Designing a nanobody against mouse interleukin-1 alpha

This site on mouse interleukin-1 alpha poses a problem of mixed chemistry. Nonpolar and aromatic side chains lie among lysines and arginines, beside a polar loop that carries acidic groups. A binder has to cover the nonpolar surface while making up for the water it strips from the charged groups nearby.

The target sequence is: SAPYTYQSDLRYKLMKLVRQKFVMNDSLNQTIYQDVDKHYLSTTWLNDLQQEVKFDMYAYSSGGDDSKYPVTLKISDSQLFVSAQGEDQPVLLKELPETPKLITGSETDLIFFWKSINSKNYFTSAAYPELFIATKEQSRVHLARGLPSMTDFQIS

The starting nanobody is: EVQLVESGGGLVQPGRSLTLSCAASGFTVSTYEMGWYRQAPGKQRELVAAILFEFTTYADSVKGRFTISRDNAKNSIYLQMNSLRPEDTALYYCAAEDHQRDVTYWGQGTQVTVSS

All structures and effects described here come from computation, and none has been confirmed by experiment. Residues are numbered sequentially along each chain, without an antibody numbering scheme.

At the start, the binder's CDR2 loop lays Leu52, Phe53 and Phe55 over a target patch that includes Met15, Val18, Tyr69 and Trp114. In CDR1, Glu33 pairs with target Lys16, while CDR3 reaches target Arg11, Lys13 and Ser61. Each candidate is made from, and compared with, the best design so far, called the reference.

1. On this prediction, glutamate in place of Gln100 would make binding far weaker. In the reference, this CDR3 glutamine hydrogen-bonds to the backbone of target Arg11 and Ser61 and to the Ser61 side chain. The candidate has no reliable placement on the target. Glutamate has nearly the same shape but cannot donate hydrogen bonds, which probably accounts for the loss.

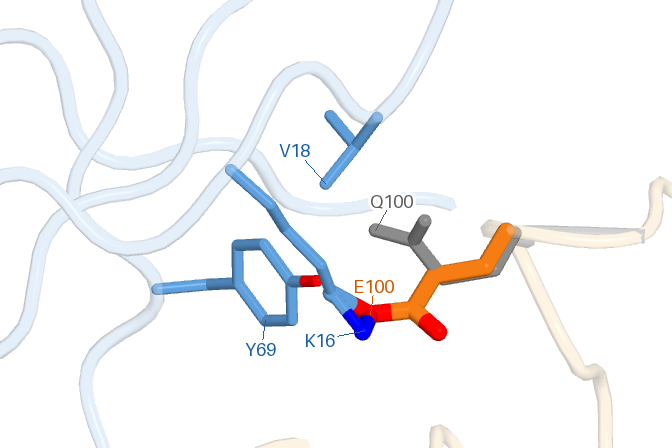
Glutamate in place of Gln100 on superposed binders, with the old side chain gray, the new one orange, and target Lys16, Val18 and Tyr69 blue. In every panel, a dashed line is a polar contact in that particular model; the text goes by what most predictions agree on, which may be fewer bonds.

2. Computed against the reference, tyrosine in place of Thr31 with valine in place of Phe53 is strongly negative for binding. Thr31 in CDR1 touches target Ser67, while Phe53 rests against target Met15, Ala59, Tyr69, Pro70, Val71 and Trp114. No dependable complex emerges. Valine may be too small to cover that surface, although the bulkier tyrosine could also be responsible.

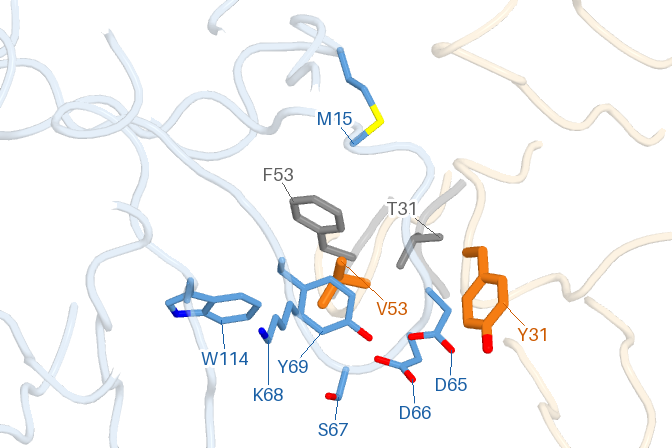
Valine in place of Phe53 and tyrosine in place of Thr31, with target Met15, Ser67, Tyr69 and Trp114.

3. Here is what phenylalanine in place of Asp102 does to this binder: it sharply lowers predicted affinity. The CDR3 aspartate forms a salt bridge with target Lys13, and the candidate's position is left uncertain. Either the lost charge or the added ring could be the cause. The starting design remains the reference.

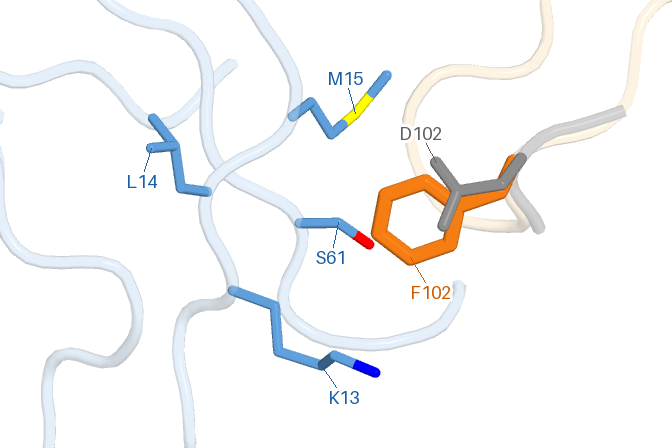
Phenylalanine in place of Asp102 on superposed binders, with target Lys13, Leu14, Met15 and Ser61.

4. What tryptophan in place of Phe53 and glutamate in place of Thr57 do to modelled binding is strengthen it. Tryptophan meets the same target residues as phenylalanine, with a larger ring system. Also in CDR2, Glu57 forms a salt bridge with target Lys16, where threonine has no lasting contact. Binder Glu54 trades its contacts with target Tyr69 for a salt bridge to Arg19, and binder Leu52 leaves target Val18. Fuller packing and better charge pairing may both contribute. This candidate becomes the reference.

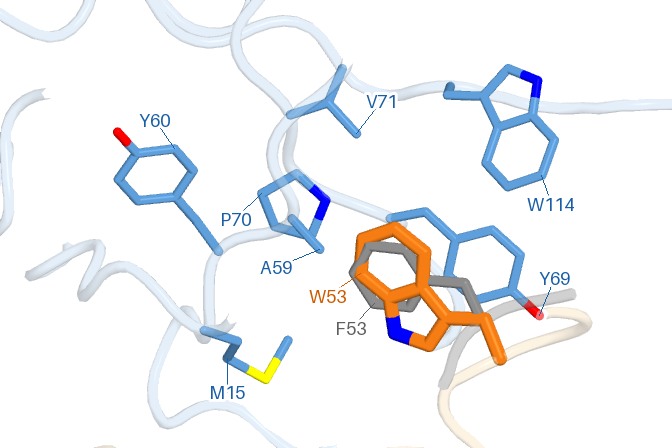
Tryptophan in place of Phe53, with target Met15, Ala59, Tyr69, Pro70, Val71 and Trp114.

5. Put phenylalanine in place of Trp53 and glutamate in place of Asp102, and the nanobody ends up a slightly weaker predicted binder. Glu102 keeps the salt bridge to target Lys13, but the smaller ring no longer reaches target Val71 or Trp114. Among other shifts, binder Glu54 loses target Arg19 and returns to Tyr69. Reduced packing is a plausible cause, though the two substitutions are not separated.

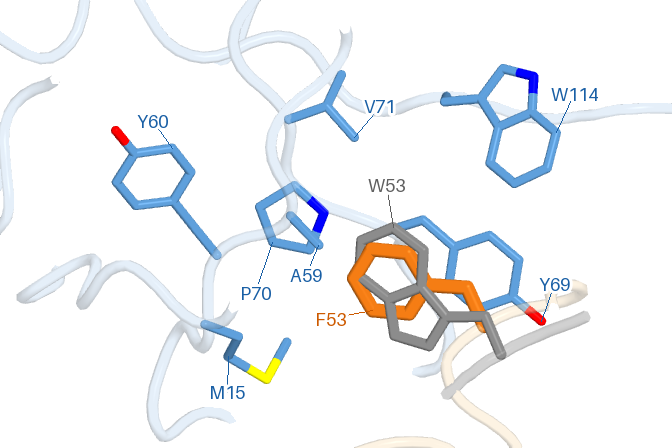
Phenylalanine in place of Trp53, with target Met15, Tyr69, Val71 and Trp114.

6. On this prediction, aspartate in place of Glu33 with tyrosine in place of His99 would make binding slightly stronger. The shorter acid retains both the packing and the salt bridge with target Lys16. In CDR3, Tyr99 lies against target Met15 as histidine does, but loses the backbone hydrogen bond to target Lys13. These contacts do not explain the small gain. Both substitutions enter the reference.

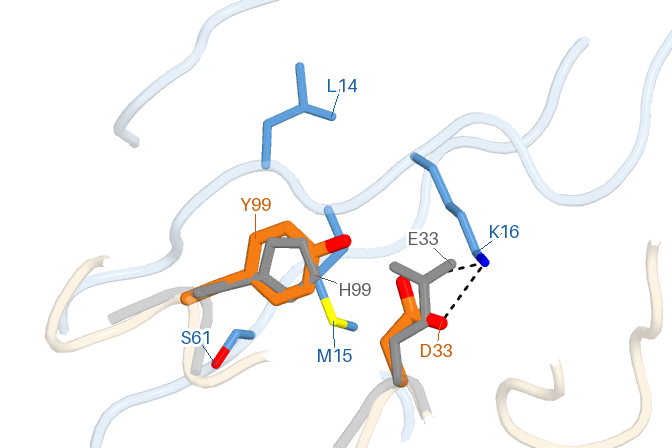
Tyrosine in place of His99 and aspartate in place of Glu33, with target Leu14, Met15, Lys16 and Ser61.

7. Computed against the reference, serine in place of Trp53 with methionine in place of Tyr99 is heavily unfavorable for binding. Both original rings touch target Met15, and Trp53 spans the patch as far as Trp114. The candidate finds no well-defined position. A small polar serine would presumably leave that patch uncovered, but the methionine may share the blame.

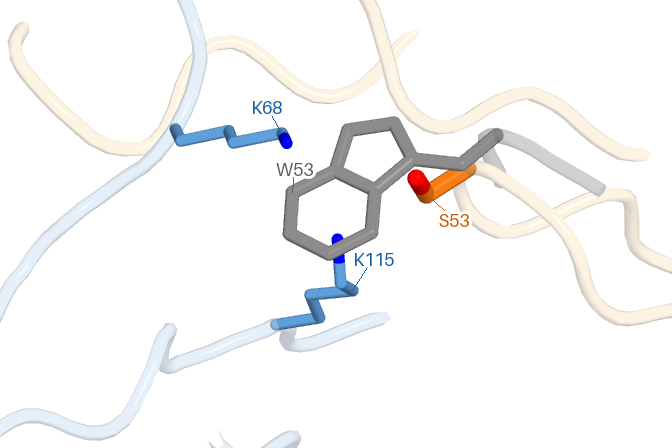
Serine in place of Trp53 on superposed binders, with target Lys68 and Lys115.

8. Here is what phenylalanine in place of Trp53 and lysine in place of Glu97 do: they greatly lower expected affinity. Trp53 covers the nonpolar patch, whereas Glu97 in CDR3 has no persistent target partner, and the new complex is too uncertain to read. Because the starting design and candidate 5 tolerate Phe53, suspicion falls on the charge reversal, which might disturb CDR3 or repel the target's lysines.

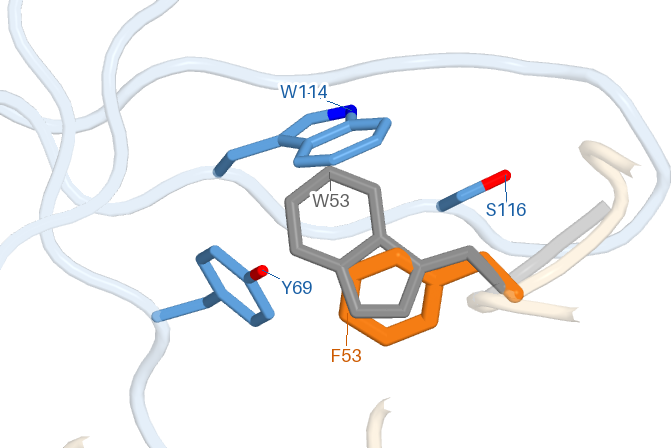
Phenylalanine in place of Trp53 on superposed binders, with target Tyr69, Trp114 and Ser116.

9. What arginine in place of Ser30 does to predicted binding is strengthen it. The CDR1 serine makes no stable contact, but arginine reaches Asp66 in the target loop, forming a salt bridge and a hydrogen bond to its backbone. Binder Thr31 also gains packing with target Tyr69, and binder Phe55 with target Met57. A long, positive side chain appears well suited to this acidic spot. Arg30 joins the reference.

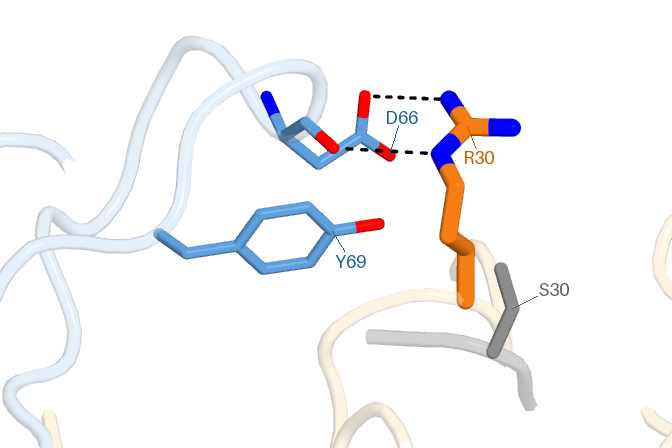
Arginine in place of Ser30, with target Asp66 and Tyr69.

10. Put leucine in place of Asp33, and the nanobody ends up a far weaker binder in the model. Aspartate pairs with target Lys16, and with leucine no trustworthy arrangement is found. Since both glutamate and aspartate serve at this position, the negative charge is probably what matters.

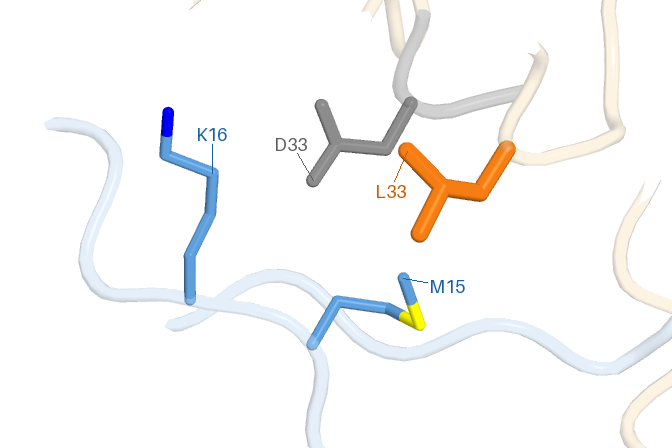
Leucine in place of Asp33, with target Met15 and Lys16.

11. On this prediction, phenylalanine in place of Trp53 with histidine in place of Tyr99 would make binding weaker. Histidine still touches target Met15, but phenylalanine gives up target Pro70, Val71 and Trp114. CDR1 rearranges its contacts along the target loop, and binder Glu54 loses its salt bridge to target Arg19. As in candidate 5, the result suggests an advantage for the larger ring without isolating it.

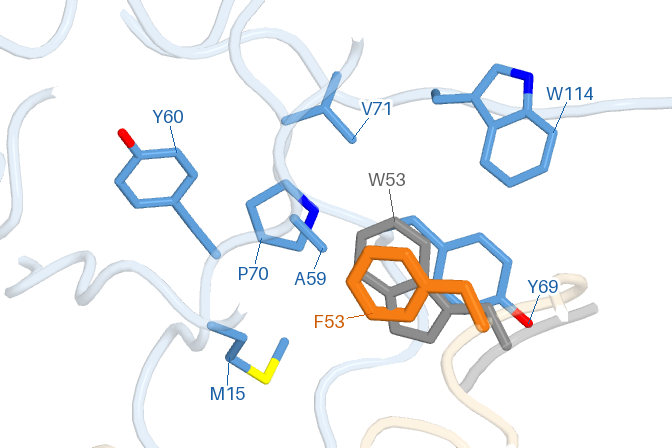
Phenylalanine in place of Trp53, with target Met15, Ala59, Tyr69, Pro70, Val71 and Trp114.

12. Computed against the reference, aspartate in place of Leu52 is strongly negative for binding. Leucine sits against target Met15 and Lys16, and the candidate cannot be placed with any certainty. Despite the nearby lysine, this position seems to call for nonpolar packing, perhaps because a carboxylate here would be costly to strip of water.

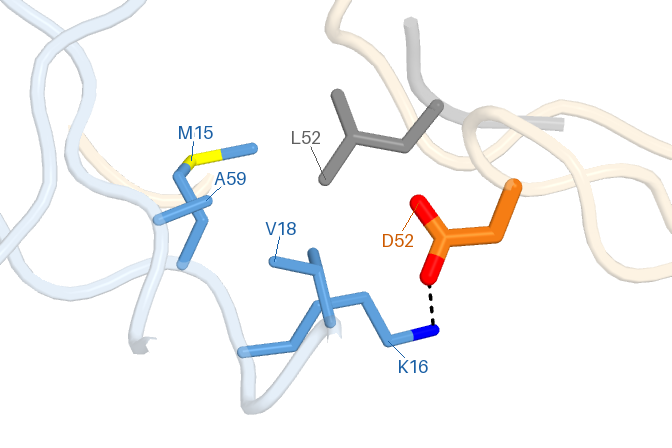
Aspartate in place of Leu52, with target Met15, Lys16, Val18 and Ala59.

13. Here is what serine in place of both Thr31 and Glu57 does: it leaves predicted affinity about unchanged. Thr31 touches target Asp66 and Tyr69, whereas Ser31 keeps only Asp66 and adds a hydrogen bond to it. Ser57 loses the salt bridge to target Lys16, and binder Phe55 leaves target Met57. That bridge may be dispensable while Asp33 pairs with the same lysine, or the new hydrogen bond may compensate. Neither substitution is kept.

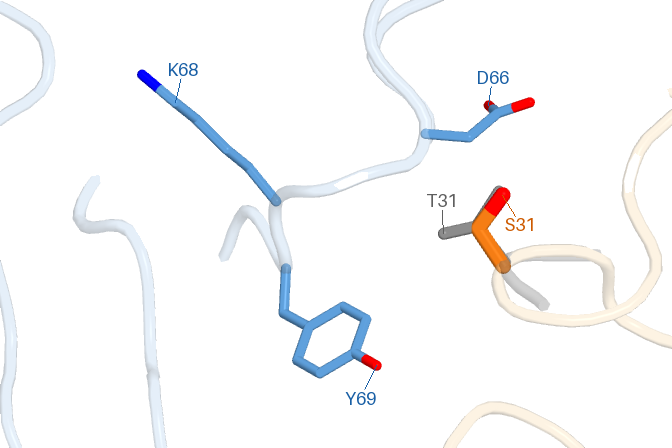
Serine in place of Thr31, with target Asp66, Lys68 and Tyr69.

14. What aspartate in place of Gln100 does to computed binding is weaken it. Glutamine hydrogen-bonds to target Arg11, Lys13 and Ser61 and lies against Lys13, Ser62 and Gly63. Aspartate retains only a hydrogen bond to Ser61, and binder Phe55 also loses target Arg19 and Met57. Together with candidate 1, this suggests a need for an amide that can donate hydrogen bonds to the target backbone.

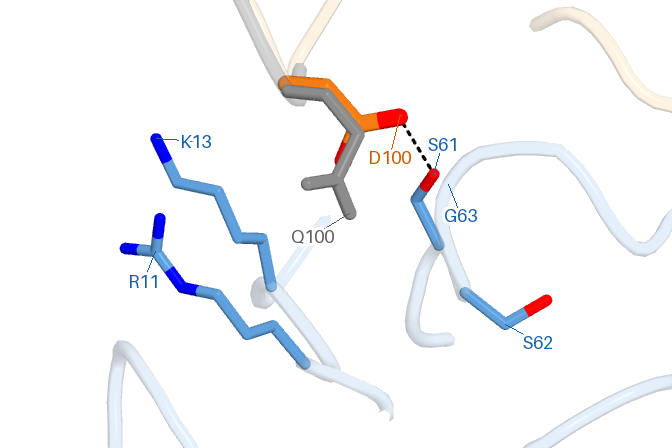
Aspartate in place of Gln100, with target Arg11, Lys13, Ser61, Ser62 and Gly63.

The best design overall is candidate 9, which carries Arg30, Asp33, Trp53, Glu57 and Tyr99. Its interface is modelled with confidence, and it is predicted to bind far better than the start.

Its sequence is: EVQLVESGGGLVQPGRSLTLSCAASGFTVRTYDMGWYRQAPGKQRELVAAILWEFTEYADSVKGRFTISRDNAKNSIYLQMNSLRPEDTALYYCAAEDYQRDVTYWGQGTQVTVSS

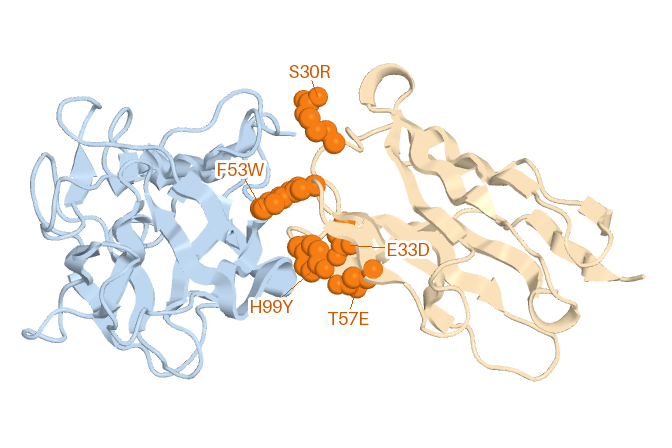
The whole final complex, with the target pale blue, the binder pale orange, and side chains that differ from the start as orange spheres.

The predictions favor a nonpolar CDR2 center with matched charges around it. Binder position 53 suits a large aromatic residue across the target patch from Met15 to Trp114, apparently tryptophan, although it is never changed alone. Leu52 and the untested Phe55 extend that packing. Around this center, the models favor an acid at 33 for target Lys16, arginine at 30 for target Asp66, and glutamine at 100 for the backbone of target Arg11 and Ser61. An acid at 102 also seems worth keeping, while the individual value of Glu57 and Tyr99 is less certain.

The predictions argue against acids at binder positions 52 and 100 and against nonpolar replacements for the acids at 33 and 102. On the evidence of paired substitutions, small side chains at 53 and lysine at 97 are also best avoided.